# Side-chain replacements in a minibinder against a Spongiibacter CULT domain

The target is a CULT domain-containing protein from Spongiibacter.

Target sequence: MSDTPVDPALSKWLETLDEGDEHYLYCQQCAAAITRENARQEINGQHRHRFINPAAVVYEVCCFASAPGVDISGEATREHSWFPAHSWQYAHCIDCASHLGWYFERDGQQAFFALIDARITSH

Starting minibinder: QTEFEKIKHRLLYSPGPYKLSDLSEEELEIRRRVLRDALKEGEISEEQFEEAMRLIEEALEAKQ

Backbone model:
Amino acid sequence: MSDTPVDPALSKWLETLDEGDEHYLYCQQCAAAITRENARQEINGQHRHRFINPAAVVYEVCCFASAPGVDISGEATREHSWFPAHSWQYAHCIDCASHLGWYFERDGQQAFFALIDARITSH
Amino acid sequence: QTEFEKIKHRLLYSPGPYKLSDLSEEELEIRRRVLRDALKEGEISEEQFEEAMRLIEEALEAKQ
């Protein structure tokens, strides 16, 4: 066992985070930090949306103002957009490339991330 | 097959509403193929697969 002892102050701080203070949310596949709980926002009055996509797959997504742990890719397009007049791009985990959701933007509005609830975790 | 994979990627990973009732029977069958492949490859859960297949079956039944 070659462990450096955890600083007691750091350990206490980490315990506070586990009790529901401003937590990170992690990639379900690889545990990379994706975003924070305090980045949740409401779009159209809801932070959680249940949508069907072109393959008839139902996604439950949560909306976030920021998601530093994703990589945004693909050409922006308004084709098949759940949010009217928004263009979108893919959002993948920056570490493992798991598809985590989409990045949406519209002129005159702040951009946001819609992340698939089942693919991010608080644990 | 490259063409199937492009169709699968576009259908499976695009967001966005559309009406299944607007799709032809052939287009609905393509989605069933995509969903079966996605389940086999672990790209969707069994729950997602079952619900998507049910929605497609309802759309096919409505086309009497």
């Amino acid at each position: 066992m070659s462990d450096t002892p955890v600083d007691p102050a750091l350990s206490k701080w980490l315990e506070t985070l586990d009790e529901g203070d401003e937590h990170y949310l992690y990639c379900q596949q690889c545990a990379a930090a994706i975003t924070r709980e305090n980045a949740r926002q409401e779009i159209n009055g809801q932070h959680r949306h249940r949508f069907i996509n072109p393959a008839a797959v139902v996604y439950e997504v949560c909306c976030f103002a920021s998601a530093p742990g994703v990589d945004i890719s693909g050409e922006a397009t308004r084709e098949h957009s759940w949010f009217p007049a928004h263009s979108w791009q893919y959002a993948h985990c920056i570490d493992c490339a798991s598809h985590l959701g989409w990045y949406f933007e519209r002129d005159g509005q702040q951009a946001f991330f819609a992340l698939i609830d089942a693919r991010i975790t608080s644990h | 097959q490259t063409e199937f994979e492009k169709i699968k990627h576009r259908l499976l990973y695009s967001p966005g509403p559309y009406k299944l009732s607007d799709l032809s029977e052939e287009e609905l069958e393509i989605r069933r193929r995509v969903l079966r492949d996605a389940l086999k490859e672990g790209e969707i859960s069994e729950e997602q697969f079952e619900e998507a297949m049910r929605l497609i079956e309802e759309a096919l039944e409505a086309k009497q």

The structures and the effects of every sequence change below are computed predictions, not measurements.

## Design 1: P15Y

P15Y puts tyrosine in place of the binder's Pro15, a loop residue nestled against the target's Trp82, Trp88, Trp102 and Phe104. Predicted binding is sharply reduced, so the starting design stays. The variant cannot be placed on the target with confidence. Proline probably suits this aromatic pocket because its compact ring fits the walls while also restraining the loop's backbone.

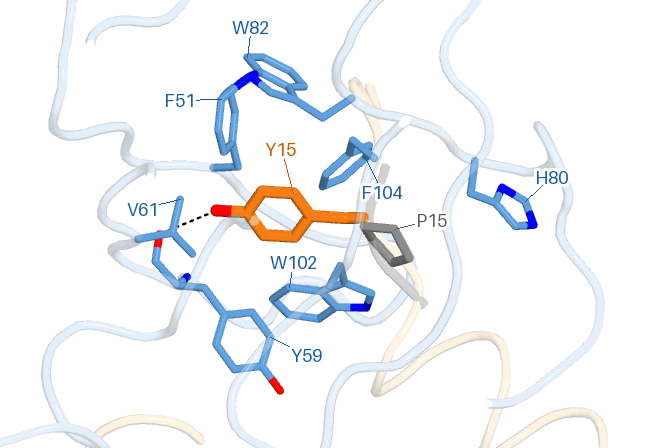
P15Y among the target's Trp82, Trp102 and Phe104, with the old side chain gray, the new one orange and target residues blue. Each close-up shows one of several predicted models, with close polar atoms joined by dashes; the text follows the consensus of the predictions, so the two can differ.

## Design 2: Y13Q and Y18V

The binder's Tyr13, in helix 1, rests on target His99 and hydrogen-bonds to Trp102 through its backbone, while loop residue Tyr18 lies against target Pro54. Replacing them with glutamine and valine is predicted to be helpful, and this becomes the best design so far.

Gln13 keeps the old contacts and adds target Tyr90, and Val18 touches target Asn53 as well as Pro54. Binder Pro15 gains a backbone hydrogen bond with target Trp82, and Pro17 reaches target His80. In exchange, binder Leu11 loses its backbone bond to Ala55, and Ser14 its contact with Trp88. The loop may settle better with smaller flanking residues, though neither replacement can be credited alone.

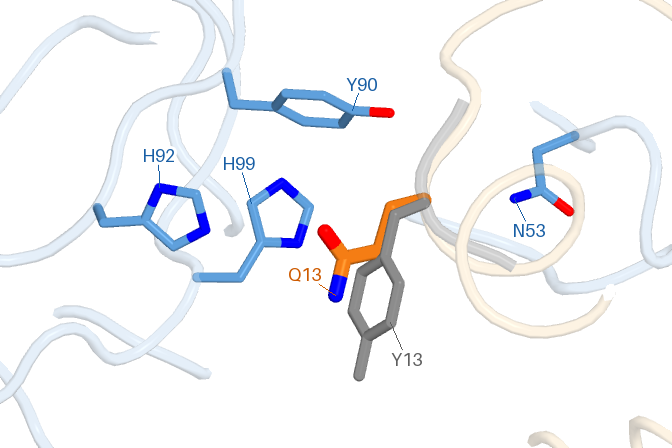
Y13Q beside the target's Tyr90, His92 and His99.

## Design 3: P17T

The binder's Pro17, which leans on target His80 and Trp82, becomes threonine. Predicted binding is improved, and P17T is carried forward. Thr17 only grazes target Ile52, Pro54, His80 and Trp82, while binder Glu51 loses its salt bridge to Arg50 and its contact with Val58. These contacts do not explain the gain.

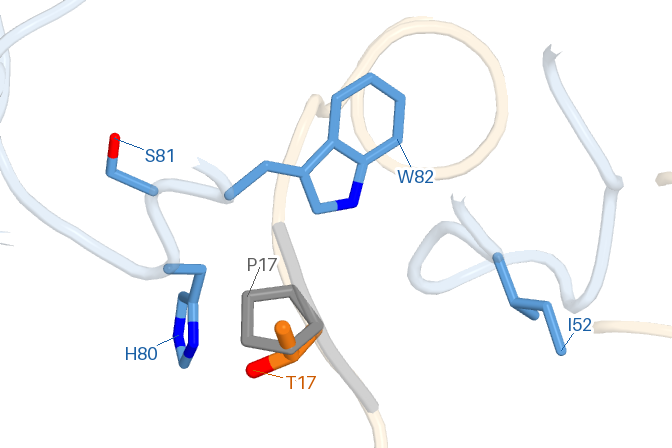
P17T near the target's Ile52, His80 and Trp82.

## Design 4: E43D and L55F

E43D shortens a binder loop residue whose backbone hydrogen-bonds to target Arg119, and L55F enlarges a helix 3 residue touching target Ile52. The pair is predicted to be harmless but offers no clear advantage, so neither is kept.

Asp43 retains the bond, as expected for a main-chain interaction. Phe55 spans target Ile52 and Val58, binder Glu51 recovers its contacts with Arg50 and Val58, and binder Ala52 meets Val57. Extra contact along this edge appears to count for little.

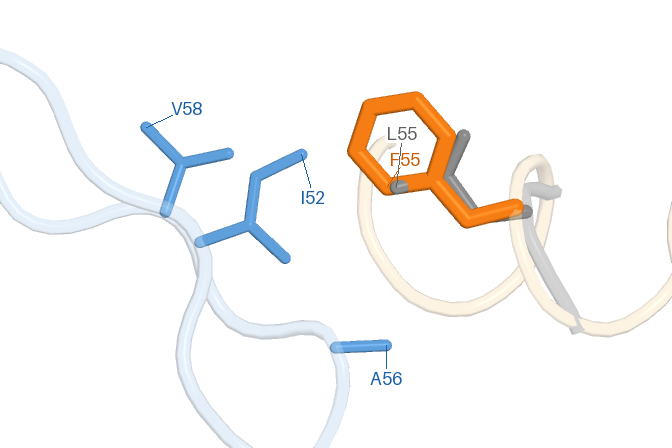
L55F alongside the target's Ile52, Ala56 and Val58.

## Design 5: L35F, E43D and A52I

In the binder, Leu35 of helix 2 brushes target Ala55 and Val57, the Glu43 backbone bonds to target Arg119, and Ala52 of helix 3 sits against target Ala56. Together, their replacements are predicted to be very harmful and are dropped.

No reliable bound arrangement emerges. Since Asp43 is tolerated in design 4, suspicion falls on the added bulk of Phe35, Ile52 or both, which may crowd the target's Ala55 to Val57 stretch.

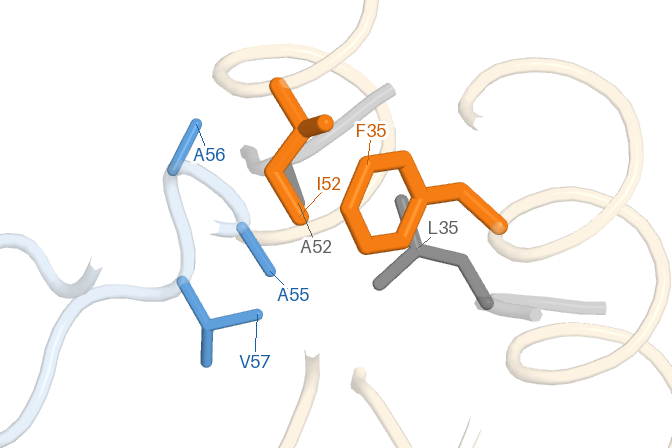
A52I and L35F around the target's Ala55, Ala56 and Val57.

## Design 6: Q13F, P15L and E25I

These replacements affect binder Gln13, which contacts target Tyr90, His99 and Trp102; Pro15, in the aromatic pocket; and Glu25, a helix 2 residue with no lasting target contact. Predicted binding is greatly reduced, and the best design so far stands.

The binder's position becomes uncertain. Losing Pro15 is a plausible cause, since leucine is hydrophobic but lacks the ring, although the other replacements may contribute.

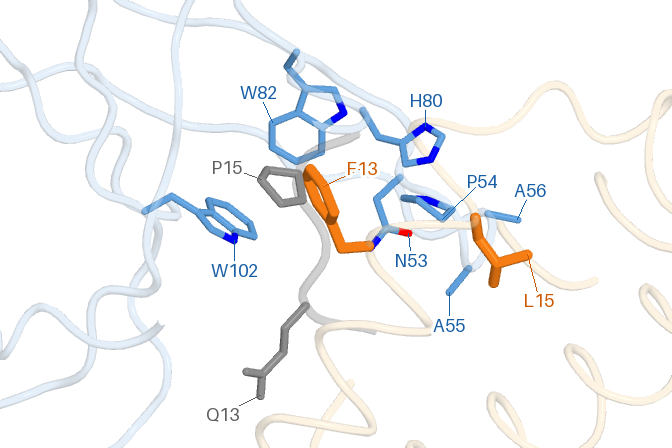
Q13F and P15L laid onto the earlier design's pose, near the target's Asn53, Trp82 and Trp102.

## Design 7: R10K, G16Y and I30F

The binder's Gly16 hydrogen-bonds through its backbone to target His80 and Trp82, whereas Arg10 in helix 1 and Ile30 in helix 2 have no consistent target partners. With all three replaced, predicted binding is improved, making this the best design so far.

Tyr16 gives up the His80 bond but keeps the one to Trp82, and it lies against target Pro54, His80 and Ser81. Neighboring Thr17 now hydrogen-bonds to target Trp82 and the Ile52 backbone. Lys10 only skims target Tyr90, and Phe30 stays out of the interface. The likeliest explanation is that tyrosine covers surface glycine leaves bare, but its effect is not isolated.

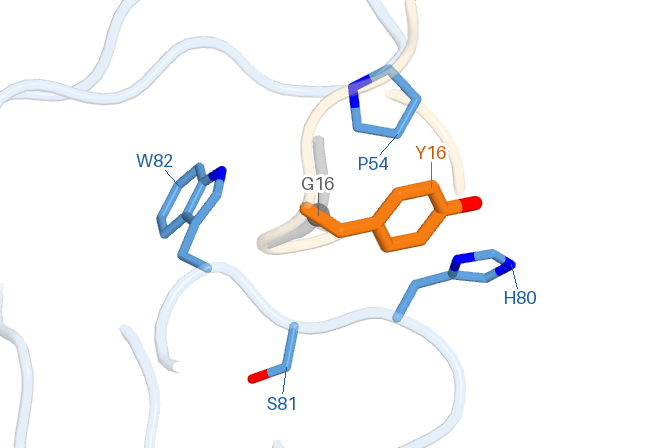
G16Y with the target's Pro54, His80, Ser81 and Trp82.

## Design 8: R31W

Tryptophan replaces the binder's Arg31, which reaches from helix 2 to hydrogen-bond with the backbone of target Pro54. This is predicted to be strongly harmful, so arginine stays.

Trp31 makes only glancing contact with Pro54, and binder Leu11 also loses its packing there. A long, flexible hydrogen-bond donor seems to suit that backbone carbonyl much better than a bulky, rigid ring.

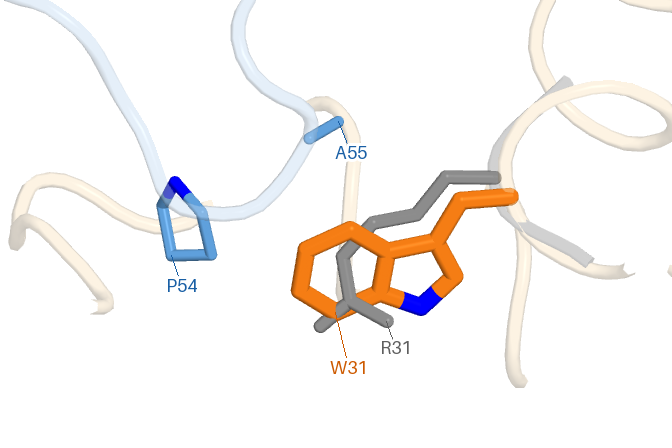
R31W next to the target's Pro54 and Ala55.

## Design 9: Q13L, P15N and R31Y

This design changes binder Gln13, beside target Tyr90 and His99; Pro15, among the target's tryptophans; and Arg31, the donor to target Pro54. The result is a large reduction in predicted binding, and nothing is retained.

The modelled complex is too uncertain to show new contacts. Positions 15 and 31 are each sensitive alone, so polar asparagine in the pocket or another aromatic at 31 could account for the loss.

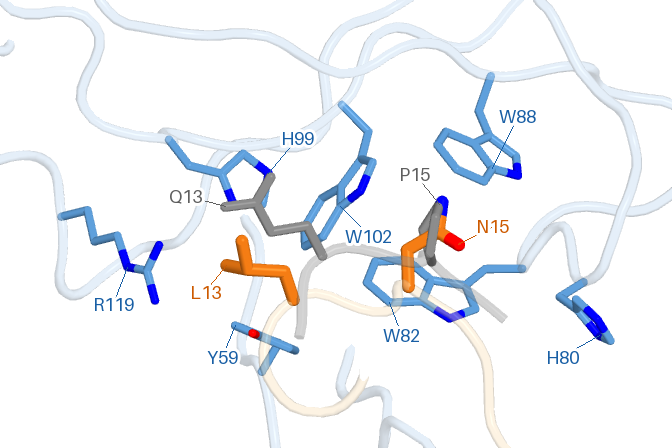
P15N and Q13L amid the target's Trp82, Trp88, His99 and Trp102.

## Design 10: Q13Y, S14M and P15S

Three consecutive binder residues change. Gln13 lies on target Tyr90 and His99, Ser14 touches target Pro54 and bonds to Asn53 through its backbone, and Pro15 occupies the pocket. The combination is predicted to be severely harmful and is discarded.

No dependable placement is found. The starting design accommodates Tyr13, which points toward Met14 or Ser15. If serine is responsible, being small is not enough at position 15.

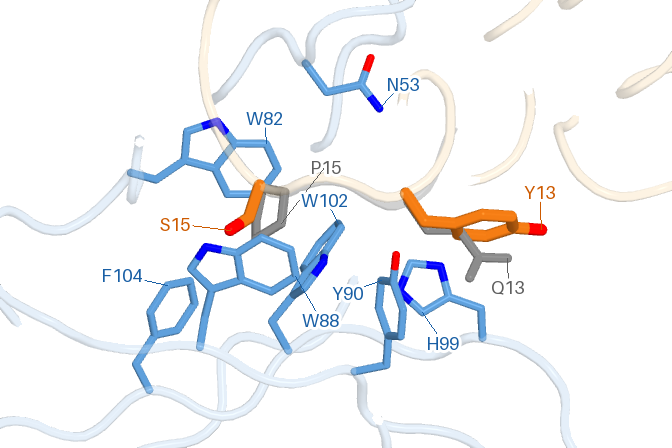
P15S and Q13Y with the target's Trp82, Trp88, Tyr90 and Trp102.

## Design 11: K10E and L35R

K10E reverses the charge of a binder residue that lightly touches target Tyr90, and L35R adds a charge where leucine brushes target Ala55 and Val57. Predicted binding is much reduced, and both are left behind.

Glu10 has no stable target contact. Arg35 hydrogen-bonds to the target's Ala55 backbone and presses on Ala55 and Ala56, and binder Leu12 also meets Ala55. However, binder Leu20, Glu43 and Gln48 lose their respective contacts with target Ala56, Arg119 and Val57. Arginine may win its bond by displacing its neighbors, though the charge reversal could also matter.

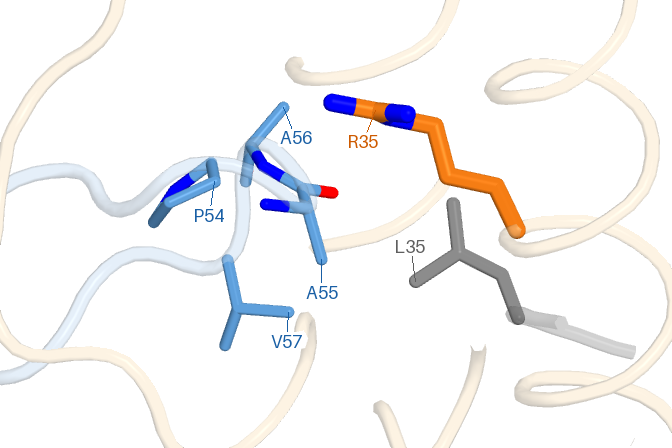
L35R by the target's Pro54, Ala55, Ala56 and Val57.

## Design 12: T17I and R31K

Binder Thr17 hydrogen-bonds to target Trp82 and the Ile52 backbone, and binder Arg31 to the Pro54 backbone. Swapping in isoleucine and lysine is predicted to be harmful, so the best design so far is kept.

Lys31 preserves the Pro54 bond. Ile17 loses both threonine bonds, instead resting on target Ser81 and Trp82 and forming a backbone bond with His80. Binder Tyr16 trades target Ser81 for Glu79 and Trp88, and Val18 picks up target Ile52. The missing hydroxyl is a reasonable suspect, but lysine may also be an imperfect substitute for arginine.

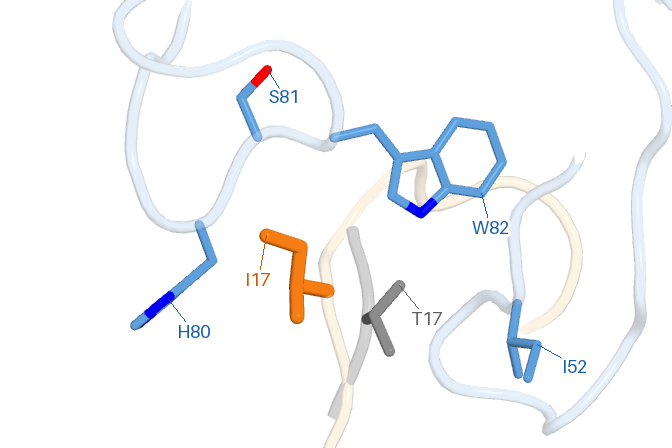
T17I beside the target's Ile52, His80, Ser81 and Trp82.

## Design 13: Q13N and L20I

Q13N shortens the binder side chain lying on target Tyr90 and His99, and L20I reshapes a loop residue touching target Ala56. Predicted binding is essentially unchanged, and the replacements are not adopted.

Asn13 leaves Tyr90 but hydrogen-bonds to His99 and keeps its backbone bond to target Trp102. Ile20 still meets Ala56. Binder His9, Leu11 and Ser14 gain contacts with target Tyr90, Ala55 and Trp88, respectively. The interface seems to absorb these conservative changes.

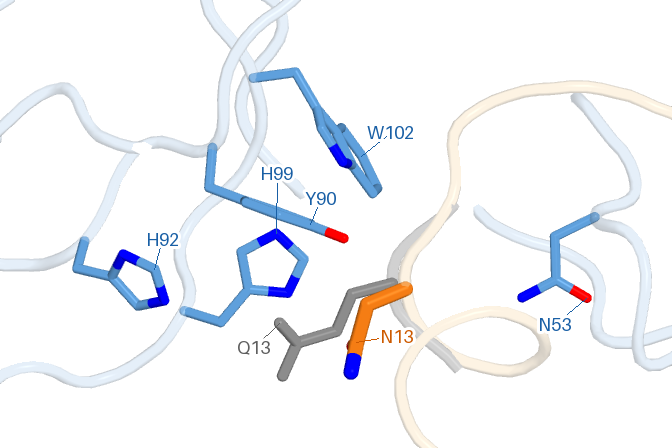
Q13N near the target's Tyr90, His99 and Trp102.

## Design 14: P15V

Valine replaces binder Pro15, which sits against the four pocket aromatics and shares a backbone hydrogen bond with target Trp82. Predicted binding is drastically reduced, so proline remains.

The variant has no convincing bound position. Because valine is nonpolar and close to proline in size, the loss suggests that ring shape and backbone restraint matter beyond simple hydrophobicity.

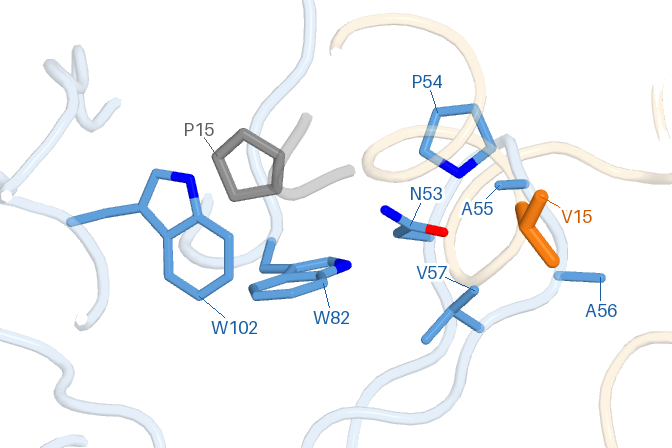
P15V laid onto the earlier design's pose, with the target's Pro54, Trp82 and Trp102.

## Design 15: K10V and Q13Y

Binder Lys10, at the fringe of target Tyr90, becomes valine, while Gln13, which contacts target Tyr90, His99 and Trp102, returns to tyrosine. The prediction is that both together are harmless, and without a gain the best design so far stays.

Tyr13 makes the same contacts as glutamine, and Val10 just reaches target Pro54. Binder Leu11 regains its backbone bond with Ala55, and Ser14 its contact with Trp88. Glutamine therefore looks dispensable, which hints, without proof, that Y18V contributes to the gain in design 2.

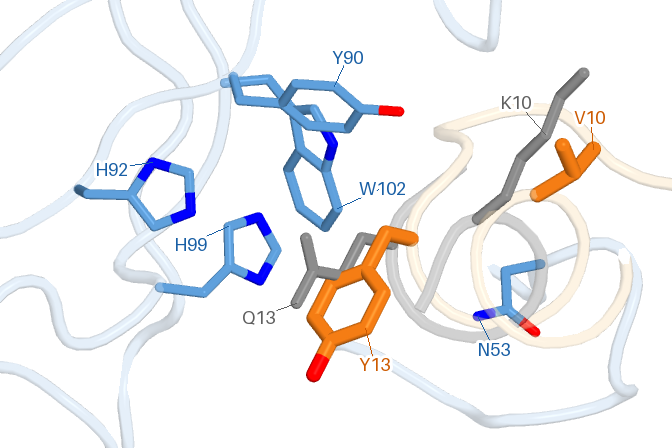
Q13Y and K10V with the target's Asn53, Tyr90 and His99.

## Design 16: P15R, E43L and A52I

The binder residues replaced here are Pro15 in the aromatic pocket, Glu43 with its backbone bond to target Arg119, and Ala52 against target Ala56 and Val57. This set is predicted to be highly harmful and is not carried forward.

The complex cannot be modelled with confidence. A long, charged arginine in the proline pocket could be explanation enough, and Ile52, shared with design 5, may add crowding.

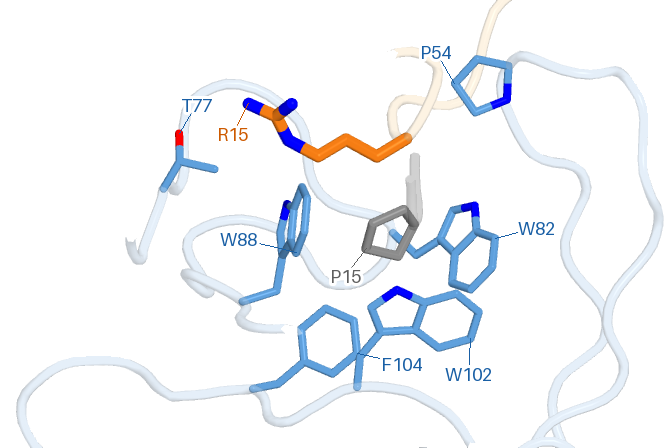
P15R laid onto the earlier design's pose, among the target's Trp82, Trp88, Trp102 and Phe104.

## What the predictions favor

The best overall is design 7, which carries R10K, Y13Q, G16Y, P17T, Y18V and I30F. Its predicted binding is greatly improved over the start, and its interface is modelled with confidence.

Final sequence: QTEFEKIKHKLLQSPYTVKLSDLSEEELEFRRRVLRDALKEGEISEEQFEEAMRLIEEALEAKQ

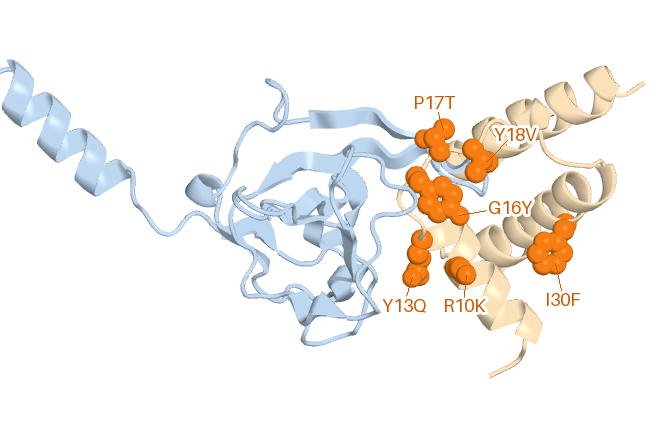
The whole final complex, with the target pale blue, the binder pale orange and side chains that differ from the start as orange spheres.

Above all, the predictions favor proline at binder position 15, seated against target Trp82, Trp88, Trp102 and Phe104. Leading into it, binder residues 11 to 14 use their backbones to hydrogen-bond with target Asn53, Tyr59 and Trp102, which may be why position 13 accepts glutamine, asparagine or tyrosine. After the proline, the favored loop has an aromatic at 16, a hydrogen-bonding threonine at 17 and a compact valine at 18, although the evidence for 16 and 18 comes from combined replacements.

Along the target's Pro54 to Val58 stretch, the predictions favor a long donor such as binder Arg31 for the Pro54 backbone, with Leu20, Ile44, Gln48, Ala52 and Ile56 fitting around target Ala56 and Val57. They argue against replacing Pro15 or putting an aromatic at 31. More tentatively, they disfavor isoleucine at 17 and larger side chains at 35 or 52, where the binder appears to have little room to spare.